Target, a two-component system response regulator from Alteromonadaceae (possibly a single domain of it): MTEKKLLLLEDDEVYANVLSRQLTRKGYQVTHLATATDLVATCELLKPNILLLDMNLGQSSSLPYIAEVRRLLPKAKIIIVTGFASISSTVTAIKAGADNYLPKPIDLALLLNEIESVKVVEQSNDTLAYSEQRLSPERLEWEYIQKVLAENDGNISITARQLNMHRRTLQRKLSKKPNPV

Starting design, a 93-residue minibinder: QKLLSAKEIVELMVEVVEKGGDFKAAIKGLVAGKIRGVVNALYQWFANRMQQAEQKAKKKKEKKKTLEKEKKEIVKETQELLEKLFKKYKKQQ

A model of the two together, with the target as the first chain:
Amino acid sequence: MTEKKLLLLEDDEVYANVLSRQLTRKGYQVTHLATATDLVATCELLKPNILLLDMNLGQSSSLPYIAEVRRLLPKAKIIIVTGFASISSTVTAIKAGADNYLPKPIDLALLLNEIESVKVVEQSNDTLAYSEQRLSPERLEWEYIQKVLAENDGNISITARQLNMHRRTLQRKLSKKPNPV
Amino acid sequence: QKLLSAKEIVELMVEVVEKGGDFKAAIKGLVAGKIRGVVNALYQWFANRMQQAEQKAKKKKEKKKTLEKEKKEIVKETQELLEKLFKKYKKQQ
């Protein structure tokens, strides 16, 4: 019963409502946060067993909070959710204490399997390596931005300064999904 | 600013679950800003537990008295969590 306490961190209110309803129908007690501001305090109060943490929270990231959440909740299942998995951010999240990641939109069957399963096999560069294919210039830019953002623990202001771009420009690039090519 | 007690906040939570409404908007100015987000998160958990208790009772054809006892336990636990939160907040002031 208490094993079904789930905290969802997702800034898209429409998507969060849909996902929350699906999980509630499966018996999970879902709490939704749109921003990371209250994440640590809510974890301390409610002690969820499962956390779904979106990497992208508009102007911020969940990355800086993963280590503290893991320290507060040593046994909780921490699953990272992202519309864009990058090699750098995925590795950083796992090293900080996340158990796995899932792409958006979340497949409910995959999520339920992950909640009940053992450790996910660690991804290698060969598994994520784009083989002989070259990344598009837009995808390379996005991967580089994600790498610098991860190095700065998700701090957009510091990242923008290091990349010599305006904060607003960086935020726009973070919200834009690269073309598959 | 006239802040609500833990008991008054739980009473508001019950009212919103029963009558509908926007709990987050309702507590603006009635709960200290620093903890308002956490109080709203607790409301979501409370509302979900109340809904699940009703669905469980309907599915198992439980009597009305059994459901009301379970709802009262949810209310009591929620009030205790709010009291813990307020105690911690006051000590950090």
């Amino acid at each position: 019963m208490t094993e079904k306490k789930l905290l969802l961190l997702e800034d898209d209110e429409v998507y969060a409502n849909v996902l929350s309803r699906q999980l509630t129908r499966k018996g999970y007690q879902v709490t939704h946060l749109a921003t990371a501001t209250d994440l640590v305090a809510t974890c301390e109060l409610l002690k969820p067993n499962i956390l779904l943490l979106d990497m992208n929270l508009g102007q911020s990231s969940s990355l800086p909070y993963i280590a503290e959440v893991r320290r507060l909740l040593p046994k909780a299942k921490i699953i990272i959710v992202t519309g864009f998995a990058s090699i750098s951010s995925t590795v950083t999240a796992i090293k900080a204490g996340a158990d796995n990641y899932l792409p958006k939109p979340i497949d409910l069957a995959l999520l339920l399997n992950e909640i009940e399963s053992v450790k996910v096999v660690e991804q290698s560069n060969d598994t994520l390596a784009y083989s002989e294919q070259r990344l598009s210039p837009e995808r390379l830019e996005w991967e580089y931005i994600q790498k610098v953002l991860a190095e700065n623990d998700g701090n957009i202001s510091i990242t923008a300064r290091q990349l010599n771009m305006h904060r607003r420009t960086l935020q726009r690039k973070l919200s834009k999904k690269p073309n598959p090519v | 600013q006239k802040l609500l007690s833990a008991k008054e906040i739980v009473e508001l939570m019950v009212e919103v679950v029963e009558k509908g409404g926007d709990f987050k908007a309702a507590i603006k100015g009635l709960v200290a800003g620093k903890i308002r987000g956490v109080v709203n998160a607790l409301y979501q958990w409370f509302a979900n537990r109340m809904q699940q208790a009703e669905q469980k009772a309907k599915k198992k054809k439980e009597k009305k008295k059994t459901l009301e006892k379970e709802k009262k336990e949810i209310v009591k636990e929620t009030q205790e969590l709010l009291e813990k939160l307020f105690k911690k907040y006051k000590k950090q002031q």

The site spans the target's strand residues Lys5 and Gln29 to Leu33, the helical residues Thr24, Ala41, Thr42 and Glu44 to Leu46, and nearby loops. From the binder's helix 3, Gln44, Trp45, Asn48 and Gln52 hydrogen-bond to the target's His32 backbone, Gln29, Thr24 and Tyr28 backbone, respectively. From helix 4, Leu81 rests on target Leu45, and Lys88 forms a salt bridge with target Glu44.

Nothing here is measured: structures and outcomes alike come from computational prediction.

## L81V

L81V is predicted to weaken binding to the target greatly. The binder's Leu81 lies against target Leu45, and the shorter valine may fail to reach it, though the variant cannot be placed reliably enough to tell. The starting design is kept.

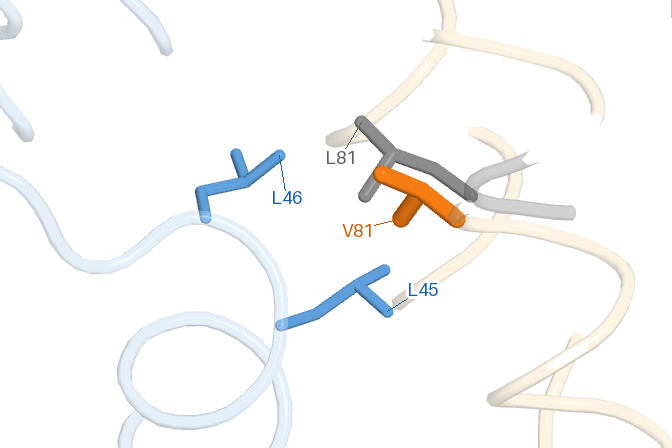
L81V near target Leu45 and Leu46, with the old side chain in gray, the new one in orange and target residues in blue. Here and below, any dashes link polar atoms that lie close in one sampled model; some don't hold up in repeat predictions, and the text doesn't count them.

## L42V+R49M

For the L42V+R49M variant, we'd expect binding to be weaker than the starting design's. Binder position 42 still only grazes target Leu45 and Leu46, methionine leans on target Gln29 as arginine does, and binder Gln44 gains contact with target Thr31. These contacts don't explain the loss or show which replacement causes it. Neither is kept.

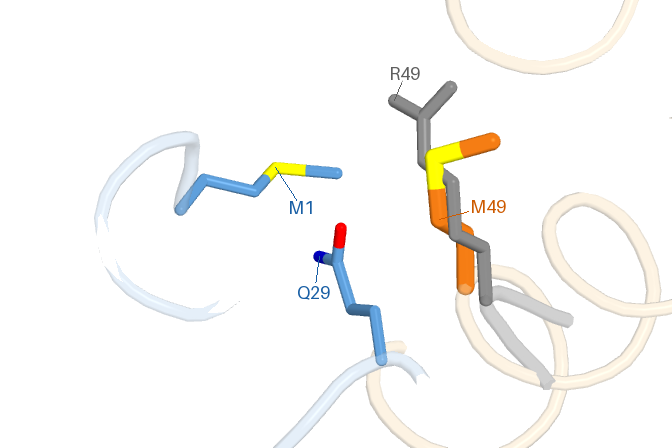
R49M with target Met1 and Gln29.

## N48T

The N48T variant's predicted affinity for the target increases. Threonine gives up asparagine's hydrogen bond to target Thr24 but stays against target Gln29. Around it, the binder's Ala41 backbone gains a hydrogen bond to target Thr31, its Gln52 gains one to the target's Thr24 backbone, and its Trp45 settles onto Gln29. A compact, branched side chain may let helix 3 seat better. This becomes the best design so far.

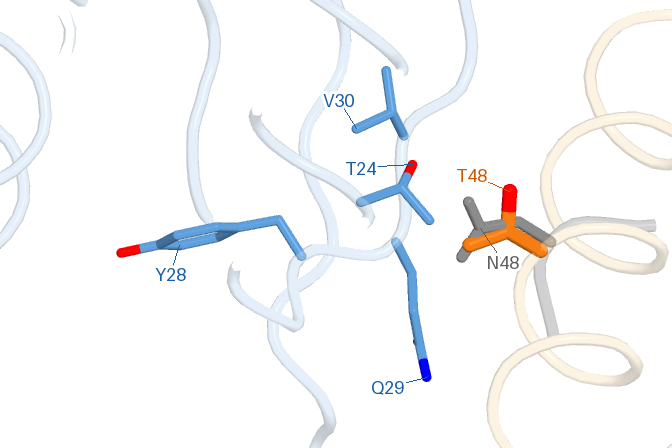
N48T with target Thr24, Tyr28, Gln29 and Val30.

## K7R

Modelled binding after K7R is on par with that of the best design so far. The replacement preserves a positive charge in binder helix 1, where neither side chain has a lasting contact with the target. Lysine stays.

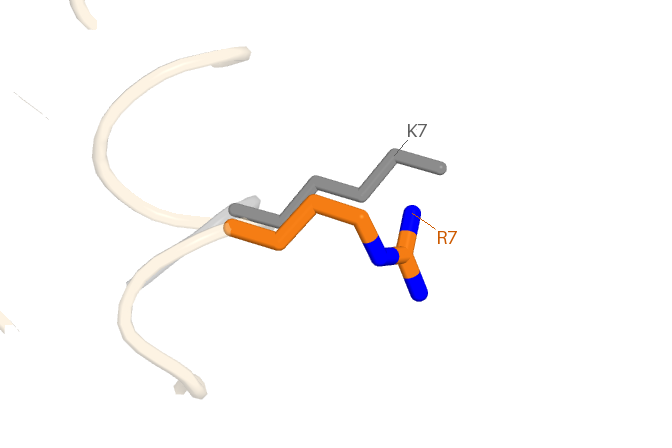
K7R, with no target residue near enough to draw.

## K61E

All told, the K61E variant is predicted to bind the target far more weakly. It reverses a charge in a binder loop, but neither lysine nor glutamate steadily touches the target, so the contacts leave this large drop unexplained. The variant is set aside.

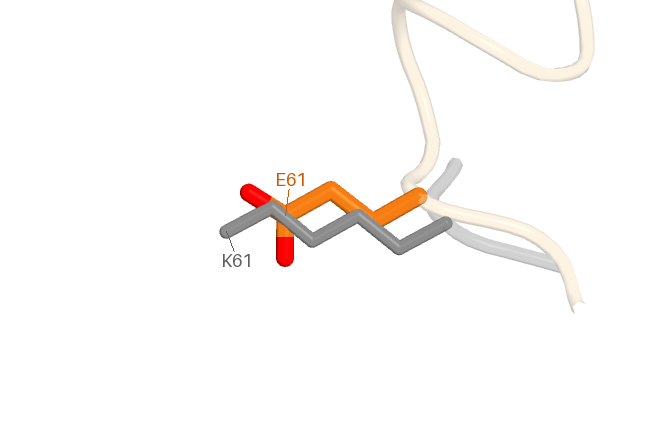
K61E, with no target residue in drawing range.

## L30K

With L30K, the binder's computed affinity for the target holds about steady. A hydrophobic loop residue becomes a charged one, and neither engages the target consistently. The replacement is not carried forward.

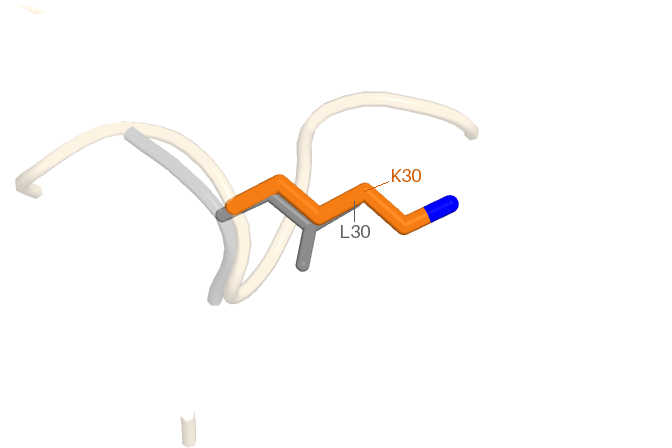
L30K, with no target residue close enough to show.

## K2N

K2N weakens predicted binding to the target. This loop position near the binder's N-terminus has no persistent target contact before or after. Binder Thr48 gains a hydrogen bond to the backbone of target Val30, which does not account for a decline. Lys2 stays.

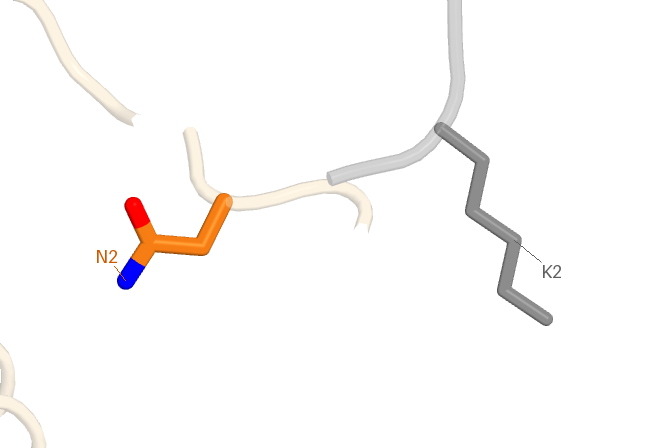
K2N, with the old binder laid onto the new pose and no target residue near enough to draw.

## T48Y

For the T48Y variant, we'd expect binding to be much weaker than that of the best design so far. Tyrosine keeps the contact with target Gln29 and also reaches target Thr24. However, the binder loses the hydrogen bonds from its Ala41 to target Thr31 and from its Gln52 to target Thr24, and its Arg49 leaves Gln29. The bulky ring probably props helix 3 away from the strand. Threonine stays.

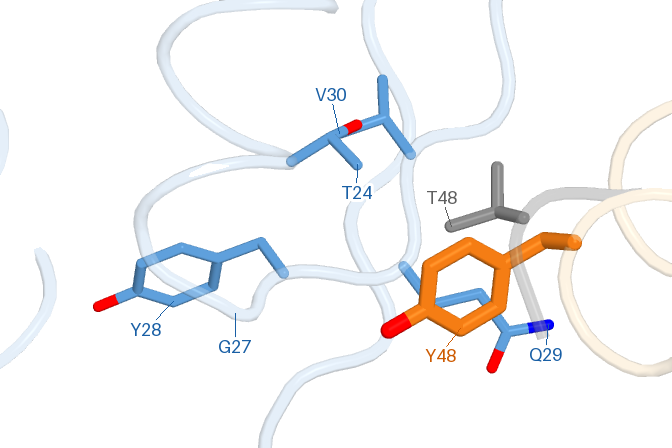
T48Y with target Thr24 and Gly27 to Val30.

## G37A

The G37A variant's modelled affinity for the target decreases. Glycine in binder helix 3 only skims target Asp38, whereas alanine rests against it. Binder Leu42 gains contact with target Leu46, while binder Gln52 loses its hydrogen bond to the target's Thr24 backbone. The added methyl group may shift the helix at a cost farther along it. Glycine is kept.

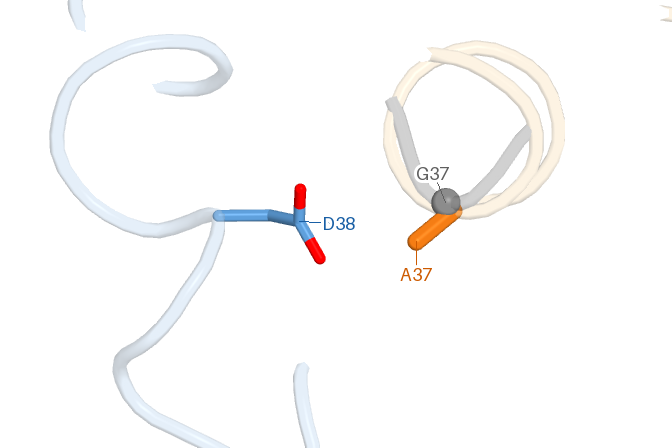
G37A beside target Asp38.

## L81F+L85I

Predicted binding after L81F+L85I is far worse than that of the best design so far. Both leucines in binder helix 4 sit against target Leu45, and the variant has no reliable placement. An aromatic ring or a differently branched chain may fit poorly there despite being hydrophobic, but their effects cannot be separated. Both leucines stay.

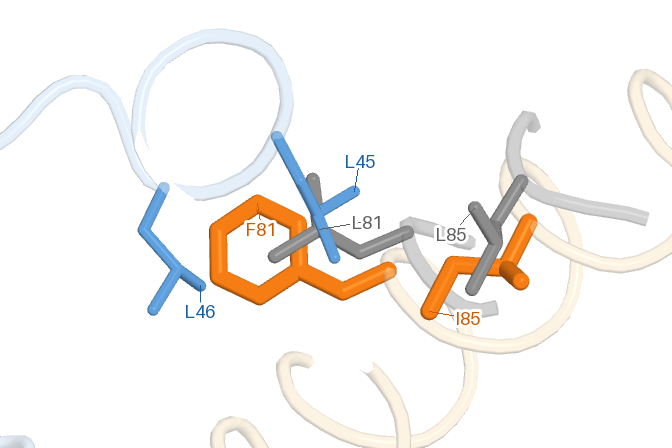
L81F+L85I with target Leu45 and Leu46.

## L42R

All told, the L42R variant is expected to bind the target much more weakly. Binder Leu42 lies at the edge of target Leu45 and Leu46, and a long, charged side chain plausibly suits that hydrophobic patch badly. The variant's position on the target is too uncertain to give new contacts, and it is dropped.

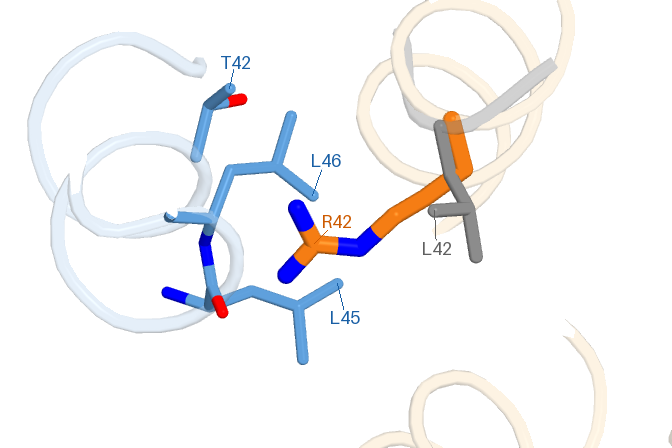
L42R laid onto the earlier design's pose, with target Thr42, Leu45 and Leu46.

## T48V+L81M

The binder is modified through T48V+L81M, and its predicted affinity for the target rises. Valine has threonine's shape, with a methyl in place of the hydroxyl, and remains against target Gln29. The longer, flexible methionine reaches target Leu46 as well as Leu45. The binder's Val38 now meets Leu45 too, and its Leu42 meets both leucines.

The hydrogen bonds from binder Ala41 to target Thr31 and from binder Gln52 to target Thr24 disappear, so fuller hydrophobic packing may outweigh them. This variant alone cannot divide the credit between the replacements, and both go forward in the new best design so far.

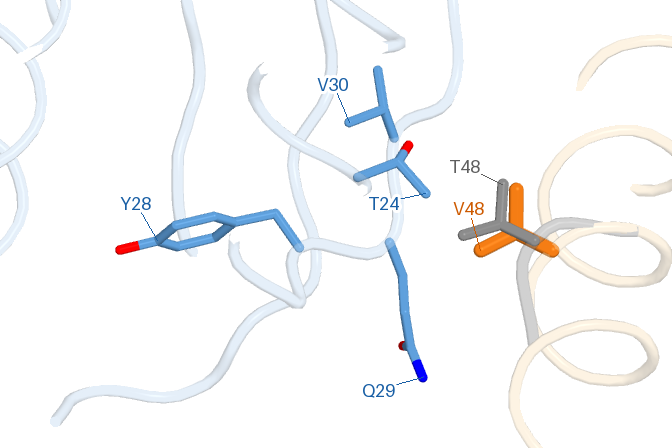
T48V with target Thr24, Tyr28, Gln29 and Val30.

## V75R

V75R is computed to weaken binding to the target. Neither residue at this position in binder helix 4 holds a steady target contact, so the interface offers no explanation, although arginine might disturb the binder's own fold. Valine stays.

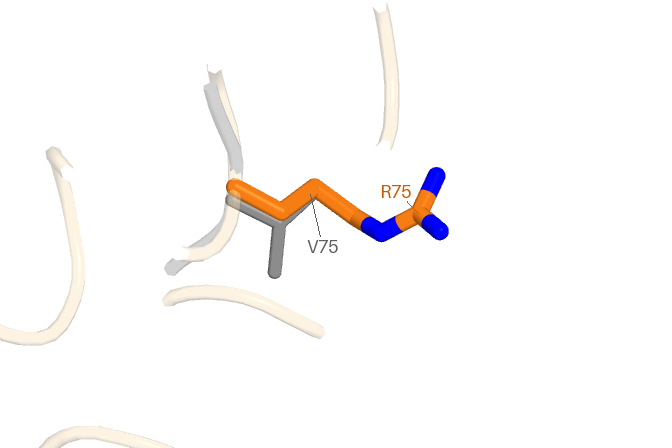
V75R, with no target residue in drawing range.

## V10L

For the V10L variant, we'd expect binding to be on par with that of the best design so far. The side chain in binder helix 1 grows a little, remains hydrophobic and still makes no lasting target contact. It is not adopted.

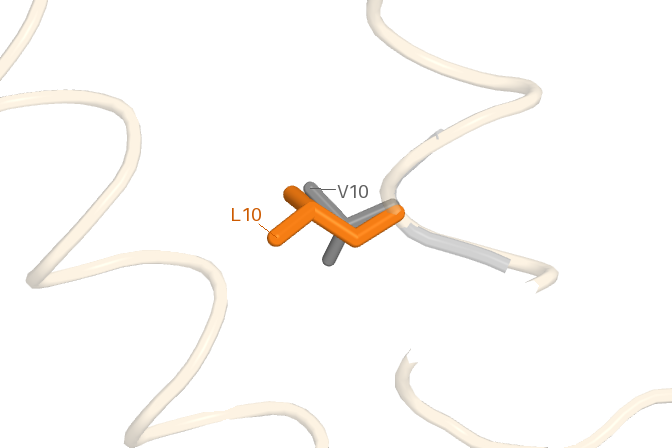
V10L, with no target residue close enough to show.

## G33E

The G33E variant's predicted affinity for the target is roughly maintained. Glutamate adds bulk and charge early in binder helix 3 but, like glycine, finds no regular partner on the target. Gly33 stays.

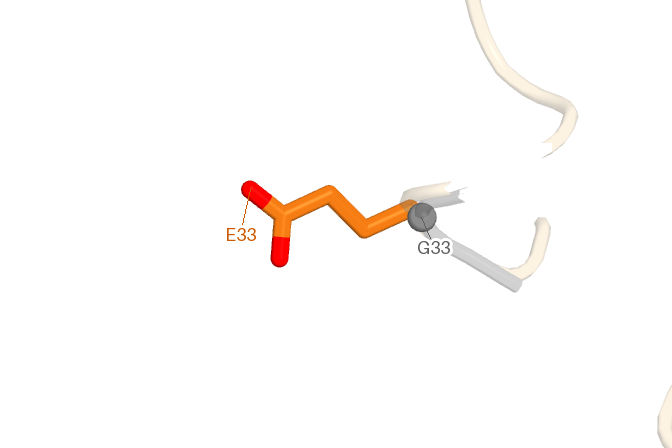
G33E, with no target residue near enough to draw.

## V48T

Modelled binding after V48T is worse than that of the best design so far. Threonine touches target Gln29 just as valine does, but binder Leu42 loses contact with target Leu46. Because the binder's Met81 remains, this variant isolates position 48: in this setting valine is favored, presumably because a nonpolar group fits better than a hydroxyl. Val48 is kept.

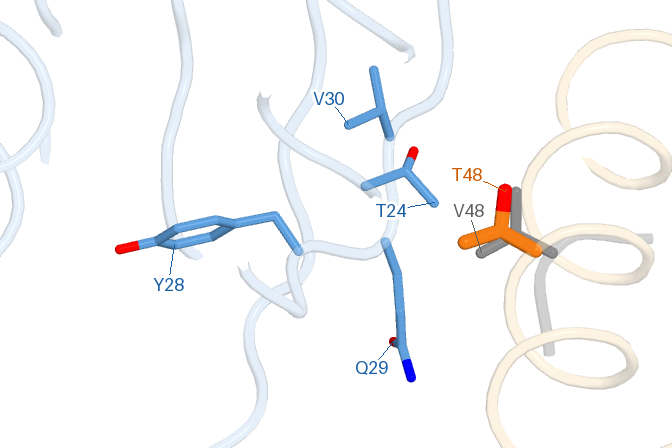
V48T with target Thr24, Tyr28, Gln29 and Val30.

## A41G+M81L

All told, the A41G+M81L variant is predicted to bind the target far more weakly. Binder Ala41 brushes target Thr31, Leu33, Thr42 and Leu46, while glycine makes a backbone hydrogen bond to Thr31. Leucine at binder position 81 keeps target Leu45 but misses Leu46. The binder's Leu42 also loses Leu46, and its Gln44 loses Thr31. Thinner packing or glycine's tendency to loosen helices could be responsible, and neither replacement can be blamed alone. Both are dropped.

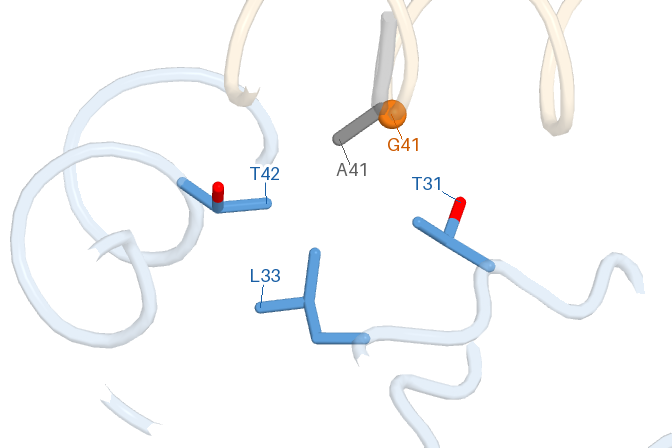
A41G with target Thr31, Leu33 and Thr42.

## Q44D+V48S

With Q44D+V48S, the binder's computed affinity for the target falls sharply. The shorter aspartate keeps the contact with target Thr31 and the hydrogen bond to the target's His32 backbone, but no longer lies against His32. Serine stays on target Gln29 and adds hydrogen bonds to target Thr24 and the backbones of Tyr28 and Val30.

Binder Ala41 regains its bond to Thr31, and binder Gln52 trades its bond to Gln29 for bonding and contact with Thr24. Meanwhile, binder Leu42 comes off target Leu45 and Leu46. The added hydrogen bonds apparently do not repay the lost packing, though the two replacements' effects cannot be told apart. Neither is kept.

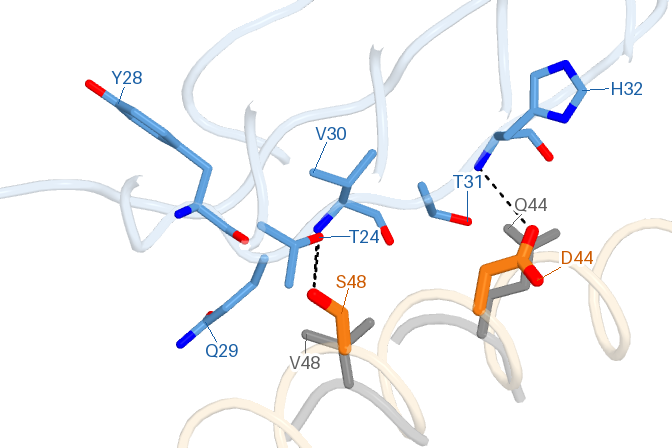
Q44D+V48S with target Thr24 and Tyr28 to His32.

## The final design

The best design overall carries N48V+L81M relative to the start. It is predicted to bind far more strongly, and its interface is modelled with confidence.

Final sequence: QKLLSAKEIVELMVEVVEKGGDFKAAIKGLVAGKIRGVVNALYQWFAVRMQQAEQKAKKKKEKKKTLEKEKKEIVKETQEMLEKLFKKYKKQQ

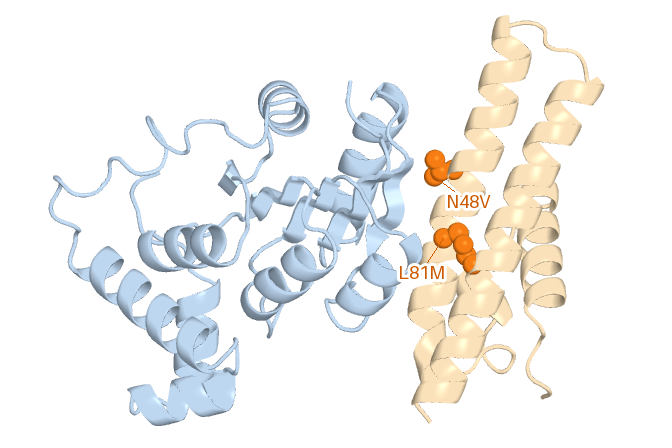
The whole final complex, with the target in pale blue, the binder in pale orange and the side chains that differ from the start as orange spheres.

## What this target wants from a binder

The predictions favor close hydrophobic cover over target Leu45 and Leu46, supplied by the binder's Val38, Leu42, Trp45, Met81 and Leu85, with the flexible methionine spanning both leucines. Against target Gln29, they favor a compact, branched, nonpolar residue at binder position 48.

Polar contacts complete the modelled interface: binder Gln44 bonds to the target's His32 backbone, binder Trp45 and Gln52 to target Gln29, and Gln52 also to the target's Tyr28 backbone. Binder Arg49 lies along Gln29, and binder Lys88 pairs with target Glu44. Trp45, Gln52 and Lys88 are never replaced, so their value is inferred from contacts alone.

In the binder, the predictions disfavor tyrosine at 48, valine at 81, arginine at 42 and alanine at 37. They also disfavor the pairs L42V+R49M, L81F+L85I, A41G+M81L and Q44D+V48S. Positions without steady target contacts are not automatically safe to change, since K2N, K61E and V75R all lower predicted binding. Where extra hydrogen bonds come at the expense of packing over the target's leucines, the predictions favor keeping the packing.